Sequence changes in a nanobody against an actinomycete synthase

The target was 2-succinyl-6-hydroxy-2,4-cyclohexadiene-1-carboxylate synthase from Actinomycetes.

Target sequence: MNLAYDERGKGDPVLFIAGRGGAGRTWHLHQVPALQRAGYRVITFDNRGVGATENAEGFGTEQMVADTAELIEKLGAAPAHVVGVSMGSFIAQELMLARPDLVRSAVLMATRGRHDRAREFFRTAERDLAASGVQLPPTFDAKVRMLESFSPKTLNDDVLVRDWSEMFTMWPTKQTPGLVAQSDAAPVGNRLPAYRAITAPVLVIGFADDVVLPPHLGREVADAIPNARYLEIPDTGHLGFIEKPDAVNAALLEFLAGQP

Starting nanobody, numbered sequentially along the chain: QVQLQESGGGLVQAGGSLRLSCAASGSGFFHINDGWYRQAPGKQRELVAAINFQEVEAYANSVKGRFTISRDNAANTVYLQMNSLKPEDTAVYYCNVFTRYKPGSSRNYWGQGTQVTVSS

Predicted starting complex, target first:
Amino acid sequence: MNLAYDERGKGDPVLFIAGRGGAGRTWHLHQVPALQRAGYRVITFDNRGVGATENAEGFGTEQMVADTAELIEKLGAAPAHVVGVSMGSFIAQELMLARPDLVRSAVLMATRGRHDRAREFFRTAERDLAASGVQLPPTFDAKVRMLESFSPKTLNDDVLVRDWSEMFTMWPTKQTPGLVAQSDAAPVGNRLPAYRAITAPVLVIGFADDVVLPPHLGREVADAIPNARYLEIPDTGHLGFIEKPDAVNAALLEFLAGQP
Amino acid sequence: QVQLQESGGGLVQAGGSLRLSCAASGSGFFHINDGWYRQAPGKQRELVAAINFQEVEAYANSVKGRFTISRDNAANTVYLQMNSLKPEDTAVYYCNVFTRYKPGSSRNYWGQGTQVTVSS
């Protein structure tokens, strides 16, 4: 499938994989400039189900992994460093199993290796809303996104709350067939035993106040992967790469600089 | 420090076109949200068009299909193409740039405004 992508800089390739509903351009807010300044070739793209493919249906994790592999090959970027968040971390985990030849190292932010009851319920609820065609009032949608995205410390900062509430209210969630398909595409069951076969060096980053994918789930992934480190960033919610960009960027750059 | 320079306003006959430009000067910032607003005499300032960092566009209902917002990231400039202009489009048009380098450093910047007058 031809997915929209962007490349910046020259050097060792680093491919970023966005979470559910996220456009590749999200990475240009903080991560792309930092890695480009550090001398990396930075690749971002729109996953199947967003942007030009927002009406795509009937795809699973396997198709999204294949899409990522095809992009790495098309761009002559093998082996690449891969950085994922949320769904993008799930894709990176399964890519390392299916195509270890394509991945030089990985950073997995806000990830899991299994569902628990809460995560399965949250996924079902989000999928049901998307499939229903209901449009929430924009300020209510913004409130829910803020509660999911940011730490309590950020949510008690009047300036940050003003700015983000206005931003999320202006750009409400668009419920599309691709968003439904991405919800259904998440790996099911317990994948932790399979992750023991991942050989690439990995950094797992957990966000201490993440209620969507709590840090203990990421620690389970780090414990399962033989060559993995775990880092937890305090006072940070699910959108930690936006909420604490300096801390995330420093961790990314430190890890990548340590790779042969 | 961001400074905004607006241009492209003026007098035009109904049915005509204008292109507004808003050049942002400064370094080390990223456009989180860019917008064009307008204020007609005796009315409140209203959103006309916006484009976010993901390049998703939004338009007021009164201008959909006639106006197009765009951004040239290399030139650090936001444009508003205004076609099929009507007398009710007469207003002062303001550029707004919301920029964020990190949490707690976001700022809204406003241009001085440019007059658009559409004669019947």
């Amino acid at each position: 499938m031809n997915l929209a992508y962007d490349e910046r800089g020259k050097g060792d390739p680093v491919l970023f994989i966005a979470g559910r509903g996220g456009a590749g351009r999200t990475w240009h807010l903080h991560q792309v400039p930092a890695l480009q300044r550090a001398g990396y070739r930075v690749i971002t793209f729109d996953n199947r189900g967003v942007g030009a493919t927002e009406n795509a249906e009937g795809f699973g994790t396997e198709q999204m992994v294949a899409d990522t592999a095809e992009l790495i090959e098309k761009l002559g970027a093998a082996p690449a460093h891969v950085v994922g968040v949320s769904m993008g971390s799930f894709i990176a985990q399964e890519l390392m199993l299916a195509r270890p030849d394509l991945v030089r190292s990985a950073v997995l932010m806000a990830t899991r290796g299994r569902h628990d009851r809460a995560r399965e319920f949250f996924r079902t609820a989000e999928r049901d809303l998307a499939a229903s065609g209901v449009q929430l009032p924009p300020t209510f949608d913004a409130k829910v996104r803020m509660l999911e995205s940011f730490s309590p410390k950020t949510l008690n900062d009047d300036v940050l709350v003003r700015d983000w509430s206005e931003m999320f209210t202006m750009w409400p969630t668009k419920q599309t067939p691709g968003l439904v398909a991405q919800s259904d595409a998440a790996p099911v069951g317990n994948r932790l035993p399979a992750y023991r076969a991942i050989t690439a060096p990995v950094l797992v980053i957990g966000f201490a106040d993440d209620v969507v994918l709590p840090p203990h789930l990421g620690r389970e992934v780090a414990d399962a992967i033989p060559n993995a480190r775990y880092l937890e960033i305090p006072d940070t919610g699910h959108l930690g790469f936006i909420e604490k960009p300096d801390a995330v960027n420093a961790a990314l750059l430190e890890f990548l600089a340590g790779q042969p | 420090q961001v400074q905004l320079q607006e241009s492209g306003g003026g007098l035009v006959q109904a049915g005509g076109s204008l292109r507004l430009s808003c050049a942002a000067s400064g370094s080390g910032f990223f456009h989180i949200n860019d917008g064009w607003y307008r204020q007609a005499p005796g009315k409140q300032r209203e959103l006309v068009a916006a484009i976010n960092f993901q390049e998703v566009e939004a338009y007021a209902n009164s201008v959909k299909g006639r106006f197009t917002i765009s951004r040239d990231n290399a030139a650090n400039t936001v444009y508003l193409q205004m076609n099929s202009l009507k007398p009710e489009d007469t207003a002062v048009y303001y550029c707004n740039v919301f920029t964020r380098y990190k949490p707690g450093s976001s700022r809204n910047y406003w241009g001085q405004g440019t007059q658009v007058t559409v004669s019947s």

All structures and binding effects described here were predicted by computation, and none was measured.

The first mutant, Glu57→Pro in CDR2, was predicted to bind about as well as the starting design. Glutamate and proline both only grazed the target's Trp171. The backbone of the binder's neighbouring Val56 gained a hydrogen bond to that tryptophan, but with no net benefit, and the change was not kept.

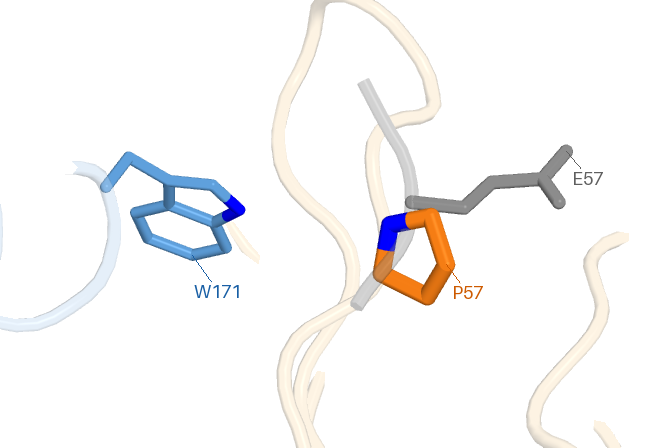
Glu57→Pro beside the target's Trp171, with the old side chain in gray, the new one in orange and target residues in blue. Here and below, any dashes link polar atoms that lie close in one sampled model; only those that persist from model to model count as bonds in the text.

Asn52→Leu, also in CDR2, was predicted to bind far worse than the starting design. The asparagine had rested against the target's Trp171, and with leucine there was no reliable model of the complex. A hydrophobic residue might seem a natural partner for tryptophan, but this spot may depend on asparagine's compact, polar amide. Asn52 stayed.

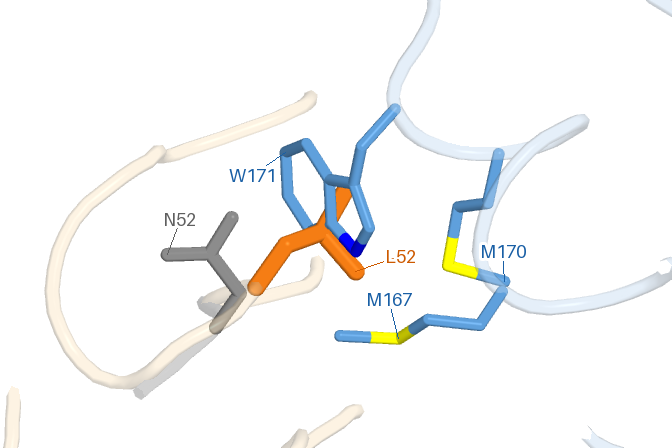
Asn52→Leu, with the mutant laid onto the earlier design's pose, near the target's Met167, Met170 and Trp171.

With Val56→Asp in CDR2, the nanobody was predicted to bind better. Aspartate lay against the target's Trp171 just as valine had, and in CDR3 the binder's Arg100 gained contact with the target's His30. Position 56 evidently did not need to be hydrophobic, though the local contacts did not explain the gain. This mutant became the best design so far.

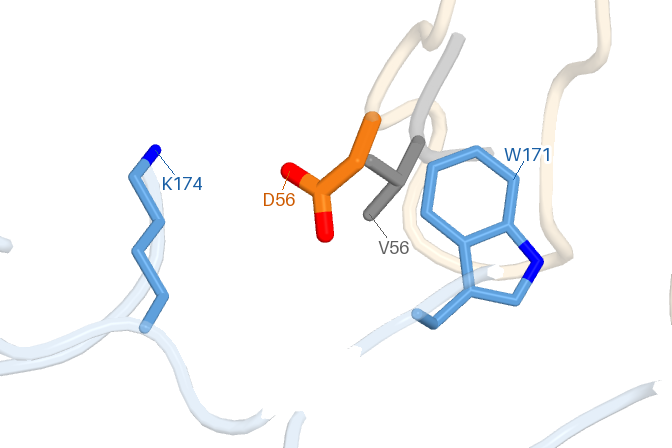
Val56→Asp with the target's Trp171 and Lys174.

Ile32→Asp in CDR1 gave a mutant predicted to bind far worse than the best design so far. Isoleucine had nestled against the target's Leu29 and Met167, whereas the aspartate version could not be placed on the target with confidence. Burying a carboxylate against nonpolar side chains strips it of water and offers nothing in return, which probably accounted for the loss. The change was dropped.

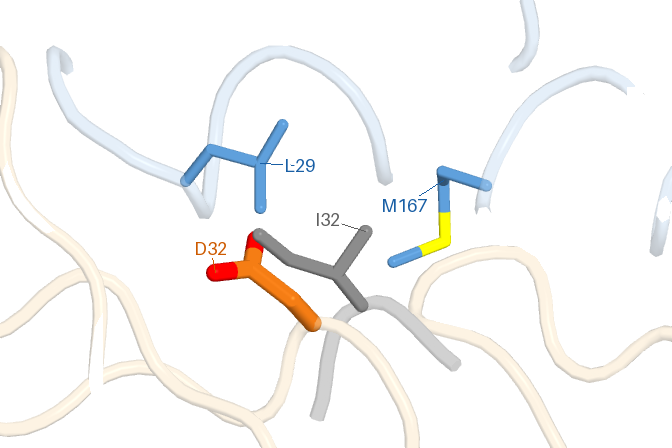
Ile32→Asp with the target's Leu29 and Met167.

The next mutant combined Asn52→Tyr in CDR2 with Gly104→Ala in CDR3, and its predicted binding was far worse. No dependable binding arrangement emerged. Asn52 had sat against the target's Trp171, while Gly104 had only brushed the target's His30, Pro245 and Asp246. The earlier leucine result made position 52 the likelier cause, although losing a flexible glycine could also have disturbed CDR3. Neither change was kept.

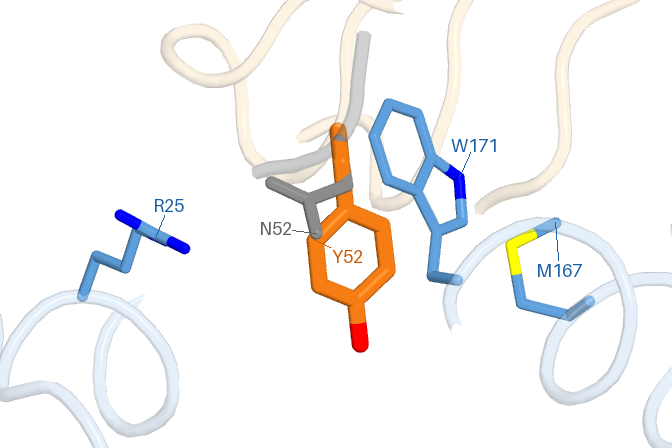
Asn52→Tyr with the target's Arg25, Met167 and Trp171.

Ser106→Ile in CDR3 was predicted to bind better. The serine, hydrogen-bonded to the target's Asp163 in the starting design, had no consistent partner in the best design so far. Isoleucine reached the target's Leu29 and His30, and covering this partly hydrophobic surface was the likely source of the gain. The binder's Arg100 meanwhile traded its contact with the target's His30 for a hydrogen bond to the backbone of the target's His28. Ile106 was carried forward.

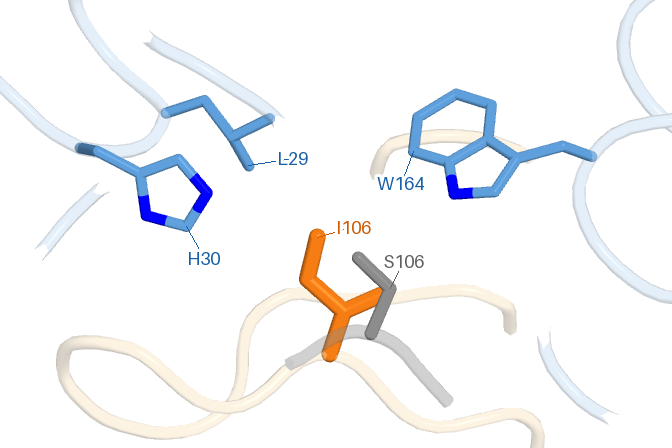
Ser106→Ile with the target's Leu29, His30 and Trp164.

Phe29→Ser in CDR1 and Pro103→Ser in CDR3, made together, were also predicted to improve binding. The binder's position 29 had no lasting target contact in either form, and position 103 went from skimming the target's Arg37 to skimming its Asp246.

The clearer differences lay elsewhere. The binder's Arg100 left the backbone of the target's His28 to lie against and hydrogen-bond with its His30. The binder's Ile106 gained the target's Trp164, while its Phe53 stopped packing against the target's Arg25. The loops may have settled differently, but neither serine could be credited alone. Both were kept.

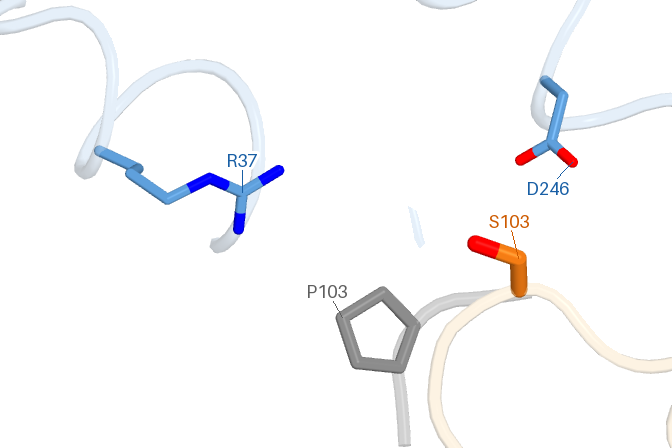
Pro103→Ser with the target's Arg37 and Asp246.

A mutant carrying Phe30→Asp in CDR1 and Glu57→Val in CDR2 was predicted to bind worse than the best design so far. The phenylalanine had spread across the target's Arg25, Thr26, His28 and Leu29. Aspartate kept the His28 contact and formed salt bridges with the target's Arg8 and Arg25, while position 57 still only grazed the target's Trp171.

The binder's Phe53 and Gln54 gained some packing, but its Arg100 lost the hydrogen bond to the target's His30, and its Ile106 came off the target's Leu29. Salt bridges near solvent often yield little, and these may not have repaid the loss of a broad aromatic contact, though the valine's share was not isolated. The pair was set aside.

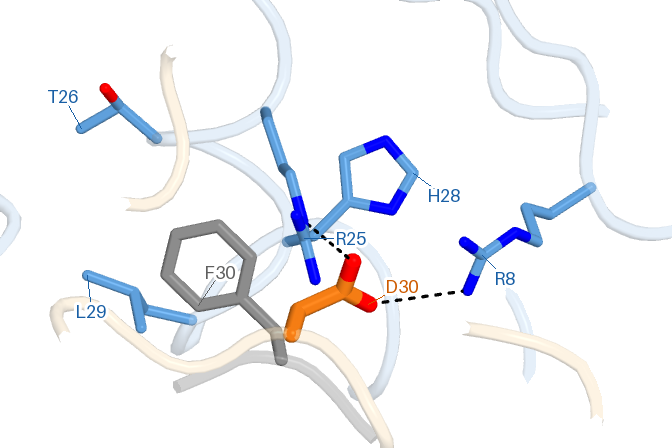
Phe30→Asp with the target's Arg8, Arg25, Thr26, His28 and Leu29.

For Thr99→Ile with Ser103→Arg, both in CDR3, the prediction was far worse binding. The threonine's light touch on the target's Leu29 disappeared, and the arginine, despite its complementary charge, did no more than brush the target's Asp246, as serine had. The binder's Phe53 regained packing on the target's Arg25, but Phe30 lost it, Phe98 lost the target's Trp164, and Ile106 lost the target's Leu29. One or both changes may have shifted CDR3 and loosened the hydrophobic contacts around it. Neither was retained.

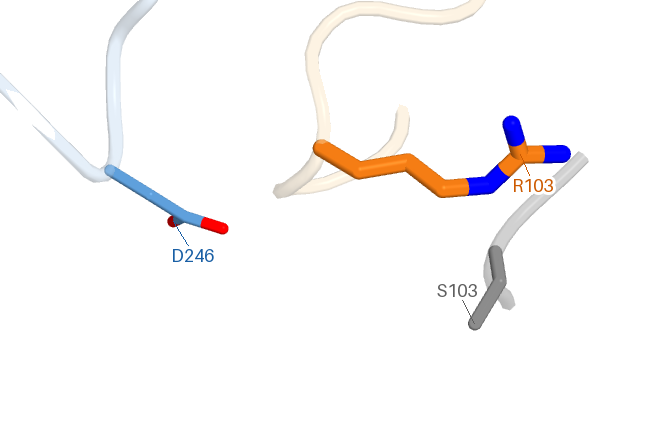
Ser103→Arg near the target's Asp246, with the old binder laid onto the new pose.

Phe30→Ala in CDR1, paired with Phe98→Gly in CDR3, was predicted to bind worse. Alanine still met the target's His28 and Leu29 and made a backbone-to-backbone hydrogen bond with His28, but no longer reached the target's Arg25 or Thr26. Glycine held none of the contacts that Phe98 had made with the target's Asp163, Trp164 and Met167.

The nanobody shifted on the target. Its Phe53 lost a backbone hydrogen bond to the target's Arg25 and settled against the target's Thr26, Leu29 and Met167, while its Ile32 and Ile106 both left Leu29. The new packing apparently made up only part of what the lost rings had supplied, and both changes were discarded.

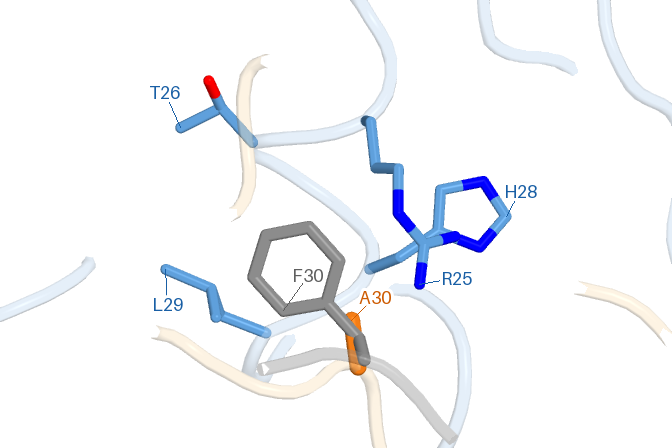
Phe30→Ala with the target's Arg25, Thr26, His28 and Leu29.

Predicted binding was far worse when Asn52→Val and Phe53→Trp were combined in CDR2. Valine still lay against the target's Trp171. Phe53 had touched the target's Ala23 and hydrogen-bonded through its backbone to the target's Arg25, whereas the larger tryptophan rested on the target's Thr26 and Ile242 instead. The lost hydrogen bond may have mattered, and so may the loss of Asn52, since every mutant lacking it had fared badly. Both original residues stayed.

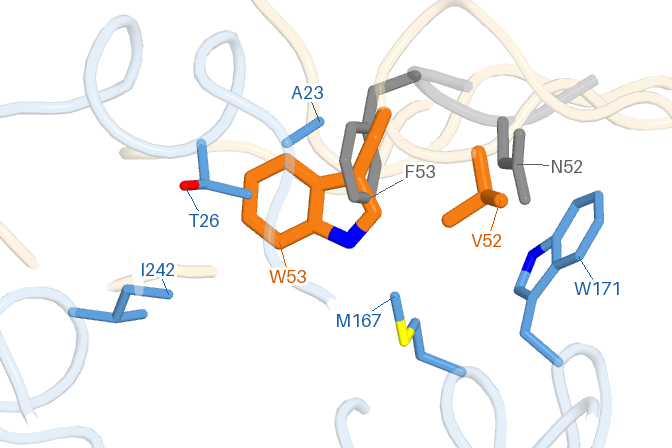
Phe53→Trp and Asn52→Val with the target's Ala23, Thr26, Met167, Trp171 and Ile242.

Phe98→Asp, alone in CDR3, was predicted to bind far worse. The ring had covered the target's Asp163, Trp164 and Met167, and aspartate held on to none of them. The binder's Ile106 also lost the target's Leu29 and Trp164, and its Asn108 lost a hydrogen bond to the target's Asp163, with only some extra packing by the binder's Phe53 and Gln54 in return. As with glycine, removing the ring probably undercut the hydrophobic contact, and a negative charge near Asp163 may have added repulsion. Phe98 was retained.

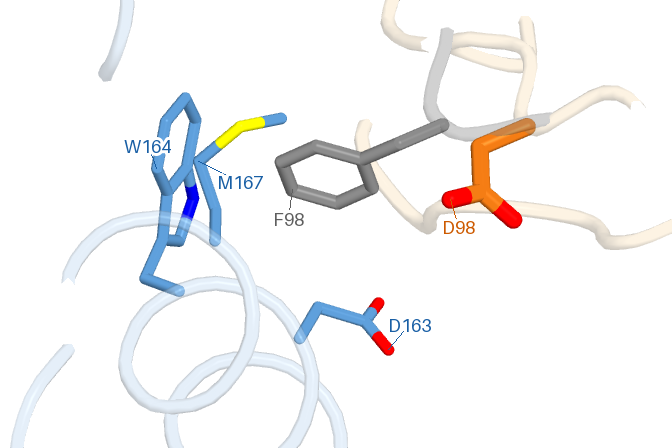
Phe98→Asp with the target's Asp163, Trp164 and Met167.

The mutant with Ile32→Leu in CDR1 and Ala58→Val in CDR2 was predicted to bind better. Leucine kept isoleucine's contacts with the target's Leu29 and Trp164 but gave up Met167. Valine kept alanine's contact with the target's Trp171 and extended to Met170. The binder's Arg100 lost its hydrogen bond to the target's His30. A slightly fuller hydrophobic fit was a plausible explanation, though the two changes were not tried separately. This became the best design so far.

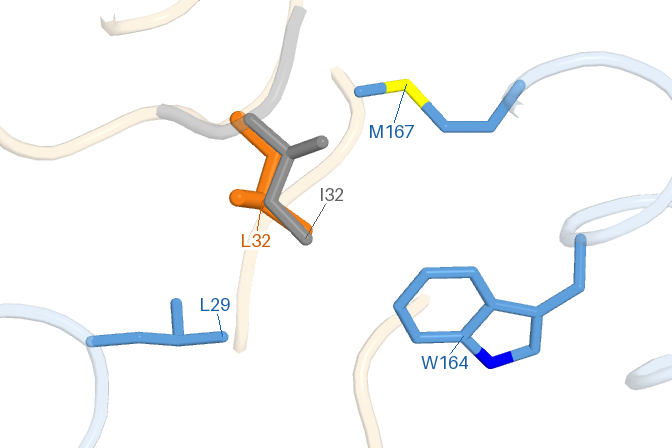
Ile32→Leu with the target's Leu29, Trp164 and Met167.

Arg100→Ser in CDR3 left predicted binding about the same. Arginine had hydrogen-bonded to the backbone of the target's Leu29 and lain against its His30, but had also been close to the positive charge of its Arg37. Serine made only glancing contact with Leu29 and His30. Relief from repulsion may have balanced the lost contacts, and the change was not adopted.

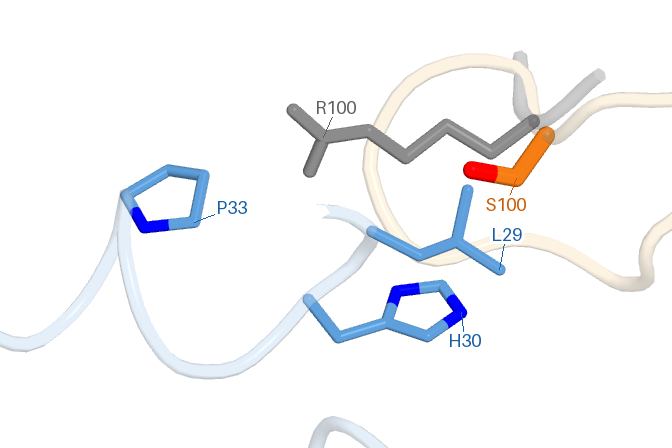
Arg100→Ser with the target's Leu29, His30 and Pro33.

Gly28→Asp in CDR1 made no appreciable difference to predicted binding. Neither residue made steady contact with the target, so the added charge presumably stayed in solvent. Gly28 remained.

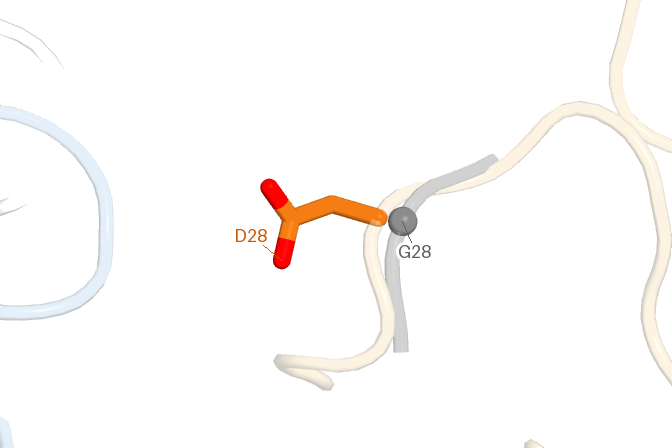
Gly28→Asp, with no target residue close enough to be drawn.

The best design overall carried Phe29→Ser, Ile32→Leu, Val56→Asp, Ala58→Val, Pro103→Ser and Ser106→Ile. It was predicted to bind far better than the starting nanobody, and its interface was modelled with confidence.

Final sequence: QVQLQESGGGLVQAGGSLRLSCAASGSGSFHLNDGWYRQAPGKQRELVAAINFQEDEVYANSVKGRFTISRDNAANTVYLQMNSLKPEDTAVYYCNVFTRYKSGSIRNYWGQGTQVTVSS

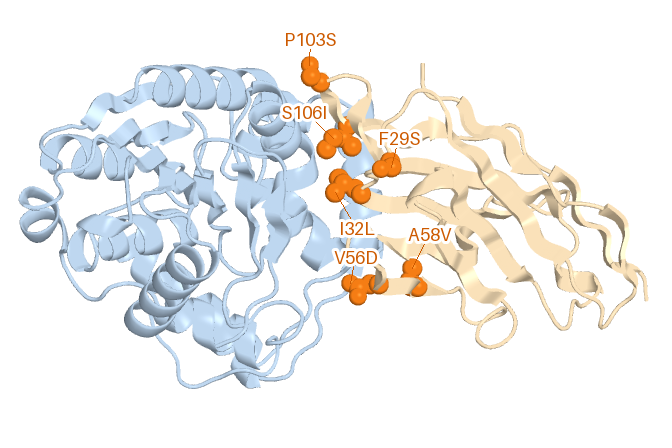
The whole final complex, with the target in pale blue, the binder in pale orange and the side chains that differ from the start as orange spheres.

Taken together, the predictions favored hydrophobic cover for the target's Leu29, Trp164 and Met167. In the binder, that meant an aliphatic side chain at 32, isoleucine at 106 and phenylalanine at 98, with another phenylalanine at 30 lying across the target's Arg25, His28 and Leu29. Around the target's Met170 and Trp171, they favored keeping the binder's Asn52, with aspartate at 56 and a small hydrophobic residue such as valine at 58. The binder's Phe53 was best left in place, with its backbone hydrogen bond to the target's Arg25. Hydrogen bonds from the binder's Asn33 to the target's Trp171 and from its Asn108 to the target's Asp163 completed the modelled interface, though neither position was varied.

The predictions argued against aspartate at binder positions 32 and 98, and against leucine at 52. From paired changes only, they also disfavored tyrosine or valine at 52, tryptophan at 53, shrinking Phe30 even in exchange for salt bridges, and isoleucine at 99 with arginine at 103. Binder positions 28, 57 and 100 each accepted a very different side chain with little predicted effect.